Tuning a minibinder against a QdtA cupin domain

The target, a sugar 3,4-ketoisomerase QdtA cupin domain-containing protein from an Actinomycetes bacterium: MKPTQVVVMIDDDAARGRLVATELTTMPFPVKRLFFVSAPGHPVTRGGHVTTCEELVCLISGSALIRTSVMHEHVVQTTEHLLSRAGDSCVLSEGTFIEYELQTPTSEILVFASDTYQPLRSERIPSDD

The starting binder, 63 residues long: SEEELTRRGREAFLAHLRAKEPELNRLKAKVSPAEAARLDRSFILEGAEEYRRARGEDAPPDQ

Folding the sequences together gives this model.
Amino acid sequence: MKPTQVVVMIDDDAARGRLVATELTTMPFPVKRLFFVSAPGHPVTRGGHVTTCEELVCLISGSALIRTSVMHEHVVQTTEHLLSRAGDSCVLSEGTFIEYELQTPTSEILVFASDTYQPLRSERIPSDD
Amino acid sequence: SEEELTRRGREAFLAHLRAKEPELNRLKAKVSPAEAARLDRSFILEGAEEYRRARGEDAPPDQ
């Protein structure tokens, strides 16, 4: 599925700058947290974690490929969501492995989350057990 | 390079999960749907750990 629902409005004007707006009541879940992820002057892939809640990922500028992986029935299913126009969005469920590929030097996404920050508990089991 | 690290991470993620899919599916056939969902989440989390290990990352991911 290609989730390109318009929930976040972006008005970007070279002369006047950018306005990013959303009515929180239009979000597909109650929002408790938001954060930006911005490229550092070159493309970069970030993420590499499993979501702990619902998320809506919105492109603010540039281009981003959101790669998601879930167990679906009996196989790992990987889906790519190309966000290529400002305001393009996709919705992620809890338990989804995600990567955010910021494809240009100035790409930026805004992420809304349904819960507060939950630090990942990395319980690495030593391989020599 | 960043591209190489990403490729290594993704390869490690998929390799881990593919290697464990048969055992996971055998276990899921023996348990309730709720427990099967928990097993799925645990296996995805294991894959995410392999992804980060292959990239040399010990810090929490971006959130």
């Amino acid at each position: 599925m290609k989730p390109t629902q318009v929930v976040v409005m972006i008005d970007d004007d070279a002369a006047r700058g950018r306005l990013v707006a959303t009515e929180l009541t239009t979000m597909p879940f109650p929002v408790k947290r938001l954060f930006f992820v911005s490229a550092p002057g070159h493309p970069v892939t970030r993420g590499g974690h499993v979501t702990t809640c619902e998320e809506l990922v919105c492109l603010i500028s540039g281009s981003a490929l959101i790669r998601t992986s879930v167990m679906h029935e009996h196989v790992v299913q990987t889906t790519e969501h190309l966000l290529s126009r400002a305001g393009d969005s996709c919705v992620l469920s809890e338990g989804t492995f995600i990567e955010y590929e910021l494809q240009t030097p100035t790409s930026e996404i805004l992420v809304f989350a349904s819960d507060t920050y939950q630090p990942l508990r990395s319980e690495r089991i030593p391989s020599d057990d | 390079s960043e591209e190489e690290l990403t490729r290594r991470g993704r390869e490690a993620f998929l390799a881990h999960l593919r290697a464990k899919e048969p055992e996971l599916n055998r276990l899921k056939a023996k348990v309730s749907p709720a427990e099967a969902a928990r097993l799925d989440r645990s296996f995805i989390l294991e894959g995410a750990e392999e992804y980060r290990r292959a990239r040399g990352e010990d810090a929490p991911p971006d959130q």

The binder lays two helices and a tail across the target's strands and neighbouring loops. At the centre, binder Phe13, Ile44, Leu45 and Ala48 meet a largely nonpolar patch that includes target Val50, Met71 and Phe97. Beside it, binder Arg10 and Tyr51 both engage target Glu99, while the tail reaches target Arg33, Arg46 and Tyr117. Every mutation is in the binder and is compared with the working design, the best one so far. However plausible they look, all structures and binding effects here are computed, not measured.

Step 1. What does Arg52→Ser do in the second helix? Prediction: It comes out level, and arginine stays. Arg52 hydrogen-bonds to the backbone of target Gly48 but sits near the positive target Arg124. Serine only grazes Gly48, so losing the bond may offset relief from the repulsion.

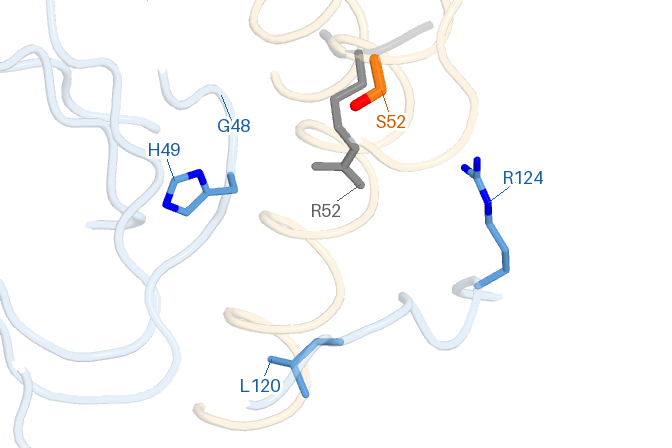
Arg52→Ser near target Gly48 and Arg124, with the old side chain gray, the new one orange and target residues blue. In every panel, a dashed line is a polar contact in that particular model; the text follows the consensus of the predictions, so the two can differ.

Step 2. How does Phe13→Leu/Glu21→Arg/Lys28→Gln/Pro61→Arg fare? Prediction: The set finishes about even and is not kept. In the first helix, Leu13 retains target Phe97 but loses Ser69, while positions 21 and 28 leave the backbone of target Val76 and Glu73 to bond with His74. In the tail, Arg61 trades target Leu120 for Tyr117 and approaches the like charge of Arg33. Gains and losses may cancel.

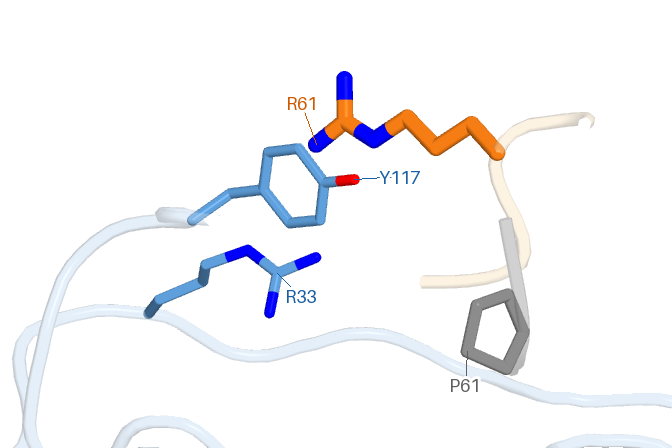
Pro61→Arg beside target Arg33 and Tyr117, with the old binder laid onto the new pose.

Step 3. What follows from Glu2→Asp/Leu45→Val? Prediction: The pair comes out ahead and enters the working design. At the start of the first helix, Asp2 keeps glutamate's contacts with target Val44 and Thr45. In the second, Leu45 rests only on target Val50, whereas valine also reaches Leu120, Arg121 and Ser122, and binder Glu49 gains hydrogen bonds to that serine. The shorter side chain may let this target loop settle closer, though neither mutation is tested alone.

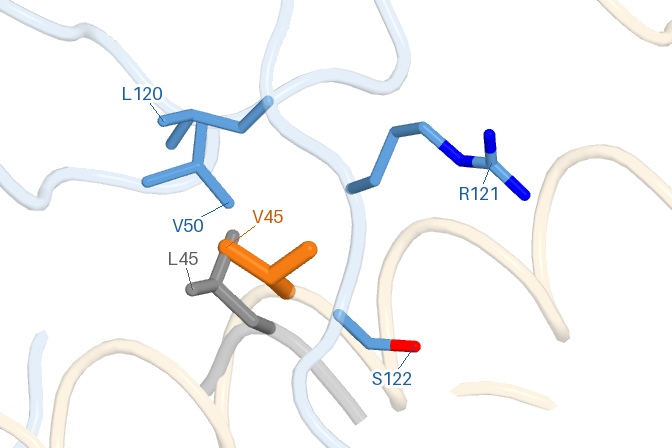
Leu45→Val among target Val50, Leu120, Arg121 and Ser122.

Step 4. Does Ile44→Leu make a difference? Prediction: Leucine moves ahead and is carried forward. This second-helix position keeps target Met71 and exchanges Val50 for Val70. The two side chains are equally large and nonpolar, so shape probably matters: leucine branches farther from the backbone and generally suits a helix better.

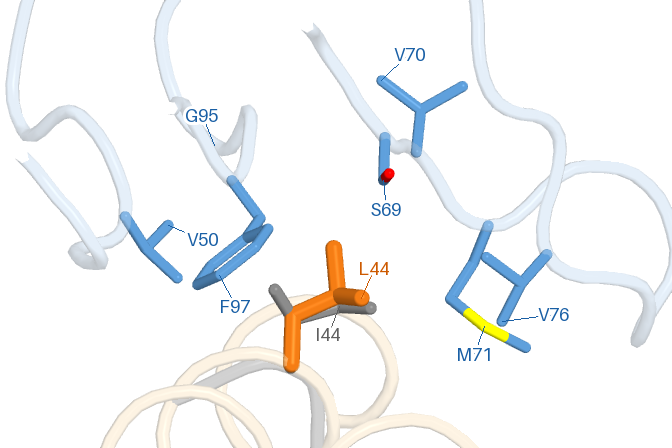
Ile44→Leu with target Val50, Val70 and Met71.

Step 5. What happens with Phe13→Trp/Arg41→Thr/Ala48→Leu/Pro60→Val? Prediction: The variant falls far behind and is dropped. Trp13 adds target Val76 to its contacts, and Leu48 adds target His49 and Val50 to Phe97. However, Thr41 loses arginine's salt bridge to target Glu94, binder Leu17 and Leu44 each lose a contact, and Val60 gives up proline's faint touch on the target. Crowding at the centre or the missing salt bridge could be responsible.

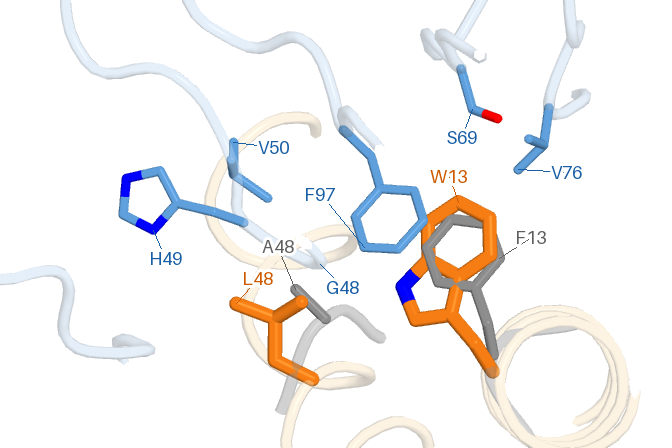
Ala48→Leu and Phe13→Trp near target His49, Val50, Val76 and Phe97.

Step 6. Does removing a charge with Glu46→Gln matter? Prediction: The two designs are about even, so glutamate remains. Glutamine still lies against target Ile125, but loses the hydrogen bond to its backbone and the contact with target Arg124. This spot on the second helix seems not to need a negative charge.

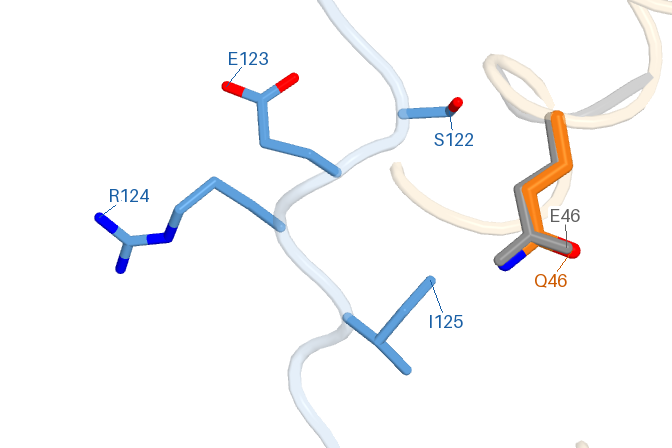
Glu46→Gln beside target Arg124 and Ile125.

Step 7. Where does Thr6→Val/Arg10→Leu/Leu24→Tyr/Tyr51→Phe land? Prediction: It lands far behind, leaving the working design unchanged. Val6 keeps target Thr45, and Tyr24 makes fuller contact with target Met71. Leu10 still touches target Arg67 but cannot form arginine's salt bridge to Glu99, and Phe51 retains its packing without the hydroxyl that bonds to the same glutamate. Stripping that carboxylate of both partners is a likely cost, although no mutation is isolated.

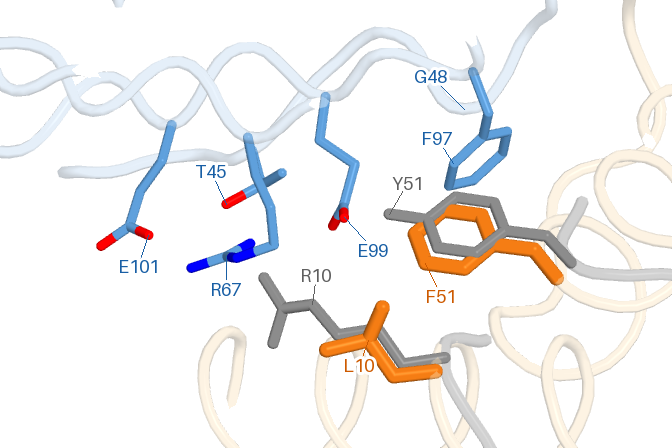
Tyr51→Phe and Arg10→Leu around target Arg67, Phe97 and Glu99.

Step 8. What is the effect of Ala48→Ile? Prediction: Isoleucine comes out far behind, and alanine is retained. Alanine's methyl group sits against target Phe97, while the variant has no reliably placed complex at all. The second helix probably runs too close to the target here for a bulky side chain, which would also fit the result with leucine in step 5.

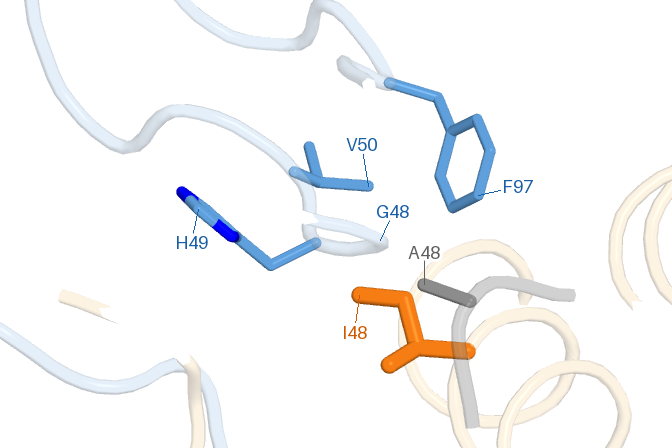
Ala48→Ile by target His49, Val50 and Phe97.

Step 9. How does His16→Trp/Lys28→Ser/Pro61→Phe/Gln63→Phe compare? Prediction: It ends level and is set aside. In the first helix, Trp16 finds no lasting contact where histidine had little, and Ser28 touches target His74 without lysine's hydrogen bond. In the tail, Phe61 loses proline's contact with target His49 and its backbone bond to Tyr117, while Phe63 leaves target Arg33 and Tyr117 for Phe35 and His49. The new aromatic packing may only replace what is lost.

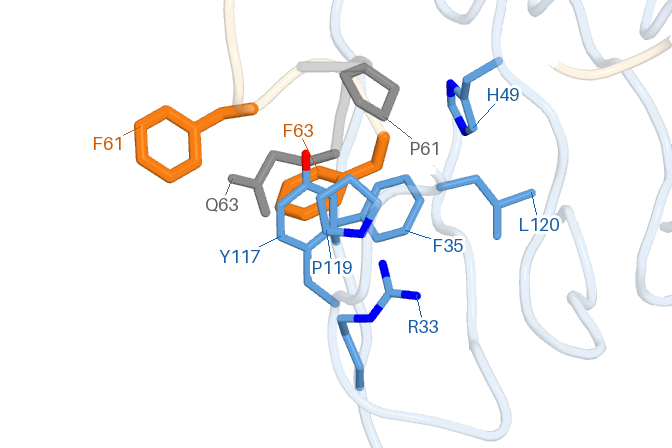
Gln63→Phe and Pro61→Phe near target Arg33, Phe35, His49 and Tyr117.

Step 10. What does Val45→Ile change? Prediction: The outcome barely shifts, and valine stays. Isoleucine, larger by one carbon, keeps target Val50 but not Leu120 or Ser122. Those loop contacts therefore appear dispensable, a reason for caution in crediting them with the gain in step 3.

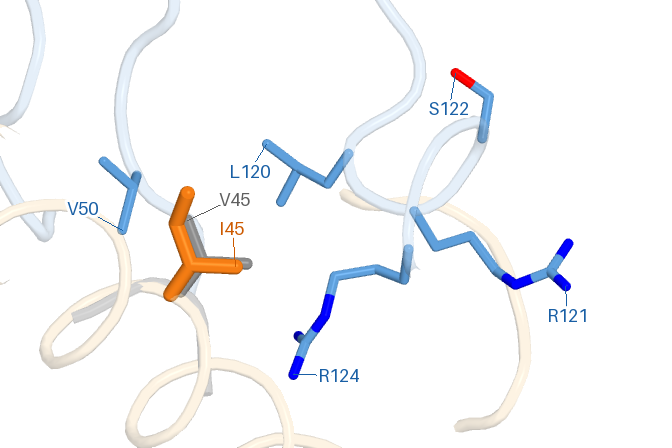
Val45→Ile facing target Val50, Leu120 and Ser122.

Step 11. What comes of Glu21→Gln/Glu46→Gln/Asp58→Ser/Gln63→His? Prediction: This combination pulls ahead and becomes the working design. Gln21 turns a glancing contact with target His74 into a hydrogen bond to its backbone. Gln46 shifts its bond from the backbone of target Ile125 to that of Glu123, and position 58 remains free of steady contacts. His63 leaves target Arg33 and Tyr117 to lie among the rings of Phe35, His49 and Tyr100. Binder Leu44 also moves from target Val70 and Met71 to Val76. Ring packing and reduced negative charge may both help, but Glu46→Gln alone makes no difference in step 6, and the others are not separated.

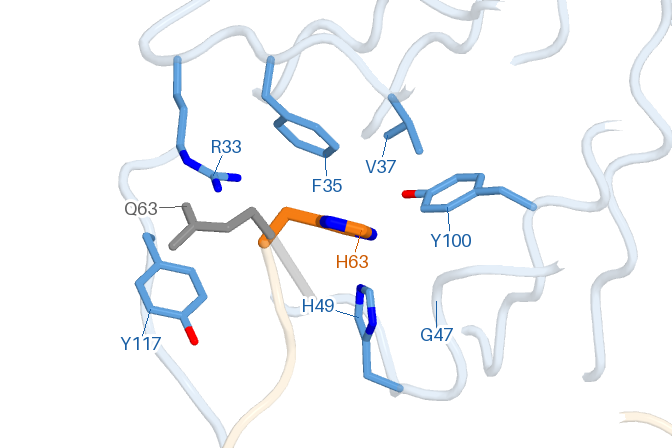
Gln63→His with target Arg33, Phe35, His49, Tyr100 and Tyr117.

Step 12. How does Arg26→Lys/Leu44→Asp turn out? Prediction: The pair trails far behind and is discarded. Lys26, in the first helix, stays positive but loses arginine's salt bridge to target Asp128. Position 44 exchanges leucine's packing on target Val76 for an aspartate against Met71, and binder Arg10 loses a salt bridge to target Glu101. Placing a carboxylate in nonpolar surroundings is probably the larger penalty, since it must shed water with little in return.

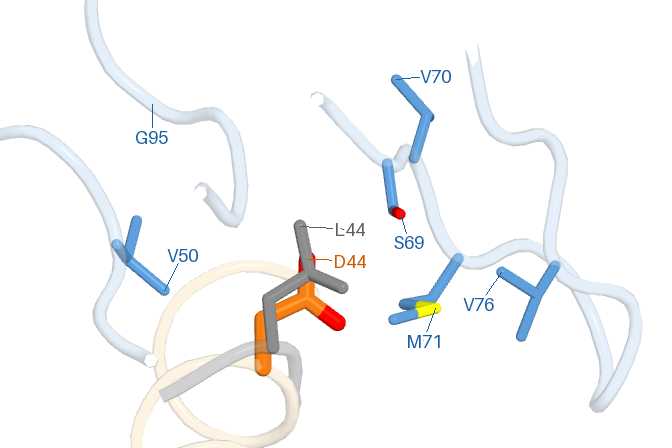
Leu44→Asp among target Val50, Val70, Met71 and Val76.

Step 13. What about Phe13→Tyr/Leu17→Tyr/Val45→Thr/Ala48→Arg? Prediction: These come out far behind, and none is adopted. The original side chains cover target Phe97, Val76 and Val50, whereas the variant cannot be positioned with confidence. Every replacement adds polarity to this nonpolar patch. Arg48 is a particular suspect, given how isoleucine fares there alone.

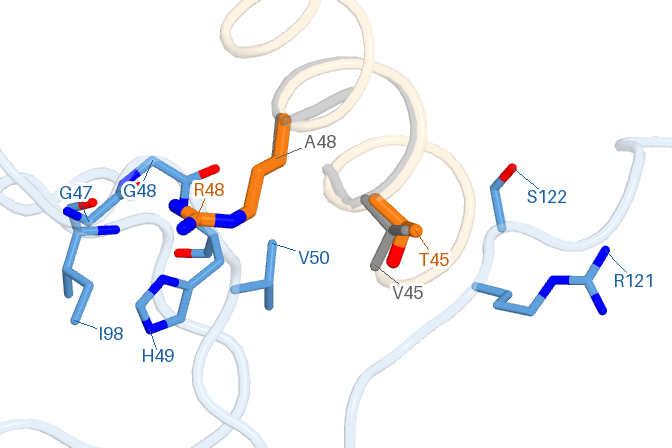
Val45→Thr and Ala48→Arg near target His49, Val50 and Ser122, with the variant laid onto the earlier design's pose.

Step 14. How does the tail respond to Pro60→Val/Asp62→Asn? Prediction: The variant is neither ahead nor behind, and is not kept. Position 60 only brushes the target with either residue. Neutral Asn62 loses aspartate's salt bridge to target Arg46, but the backbone of binder His63 picks up a hydrogen bond to that arginine, which may compensate.

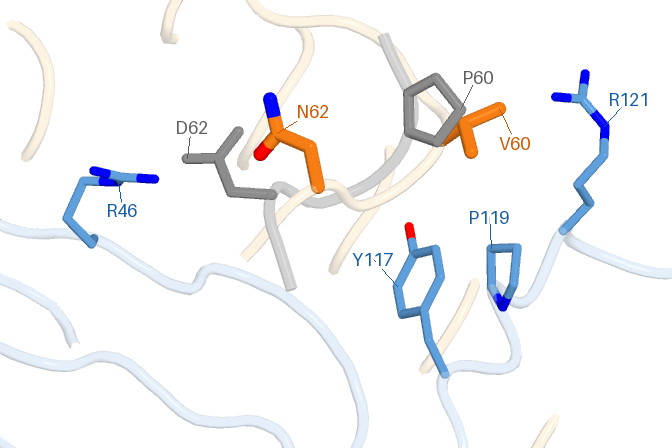
Asp62→Asn and Pro60→Val beside target Arg46, Tyr117 and Pro119.

Step 15. What results from Asn25→Arg in the first helix? Prediction: It is a tie, so asparagine stays. Arginine still rests on target His74 but lacks asparagine's hydrogen bond, and binder Gln21 loses its bond there too. New packing by binder Phe13, Leu24 and Leu44 may make up the difference.

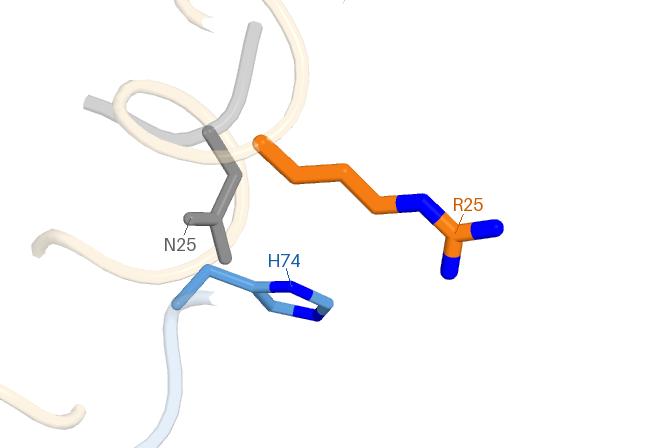
Asn25→Arg next to target His74.

Step 16. Where does Arg10→Leu/Asn25→Asp/Asp40→Phe/Phe43→Lys leave the design? Prediction: It drops far behind, and the mutations are abandoned. No dependable binding arrangement emerges. Leucine cannot reproduce Arg10's salt bridges to target Glu99 and Glu101, Asp25 brings a charge to the contact with target His74, and positions 40 and 43 swap charged and aromatic character beside target Met71. The shared Arg10→Leu echoes step 7, but neither step isolates it.

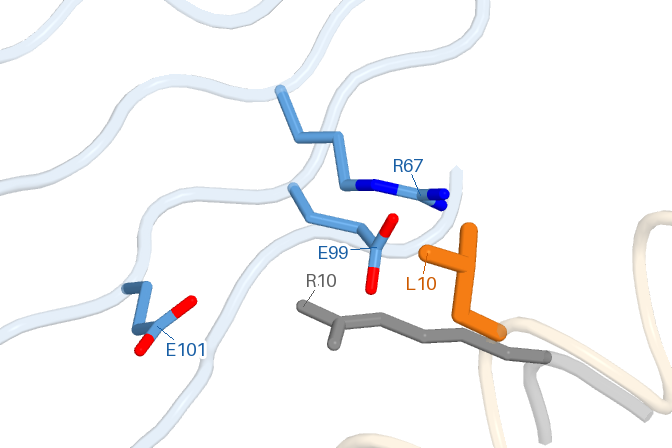
Arg10→Leu by target Arg67, Glu99 and Glu101, with the variant laid onto the earlier design's pose.

Step 17. What does Val45→Pro do? Prediction: Proline comes out far behind, so valine is kept. It holds on to target Val50 and loses Leu120 and Ser122, but so does isoleucine at no apparent cost. A likelier cause is distortion of the second helix, because proline lacks a backbone amide hydrogen. Neighbouring binder Leu44 also loses target Val76.

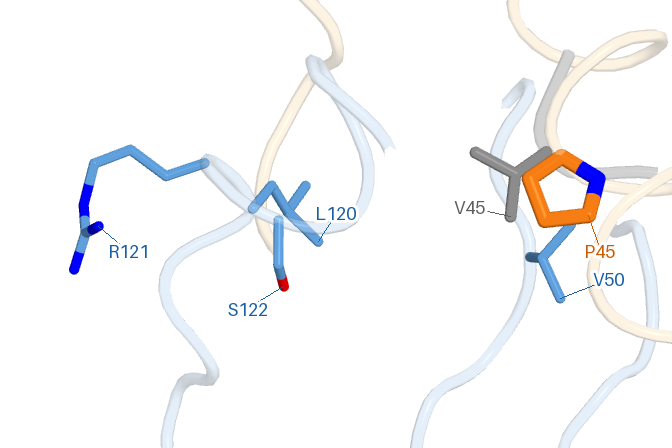
Val45→Pro facing target Val50, Leu120 and Ser122.

The best design overall comes from step 11 and carries Glu2→Asp/Glu21→Gln/Ile44→Leu/Leu45→Val/Glu46→Gln/Asp58→Ser/Gln63→His. It comes out far ahead of the start in the prediction, with a confidently modelled interface.

Its sequence: SDEELTRRGREAFLAHLRAKQPELNRLKAKVSPAEAARLDRSFLVQGAEEYRRARGESAPPDH

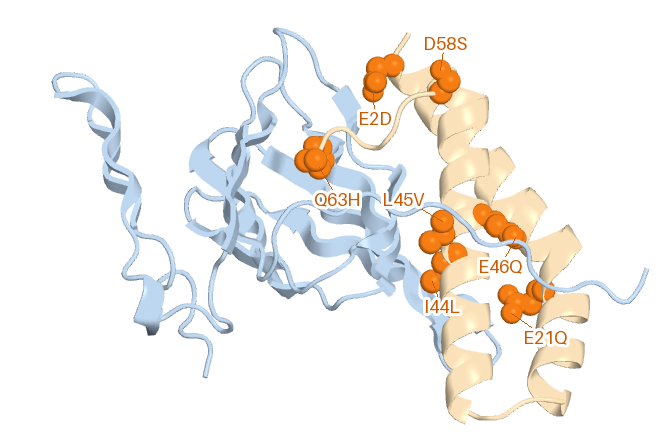
The whole final complex, with the target pale blue, the binder pale orange and side chains that differ from the start as orange spheres.

For this target, the predictions favor a closely fitted nonpolar centre. That means leucine at binder position 44 near target Val76, valine or isoleucine at 45 on target Val50, and a small alanine at 48 against target Phe97, with binder Phe13 and Leu17 alongside. They also favor keeping binder Arg10 and Tyr51 as polar partners for target Glu99, though that evidence comes from combined mutations.

The edges are more forgiving. The best design offers target His74 neutral hydrogen-bonding side chains at binder positions 21 and 25, and sets binder His63 among the target's aromatic rings, but substitutions at 25, 46, 52 and in the tail often leave predicted binding unchanged. The things to avoid are bulk at binder position 48, proline at 45 and, less certainly, a charge at 44 or leaving target Glu99 without a partner.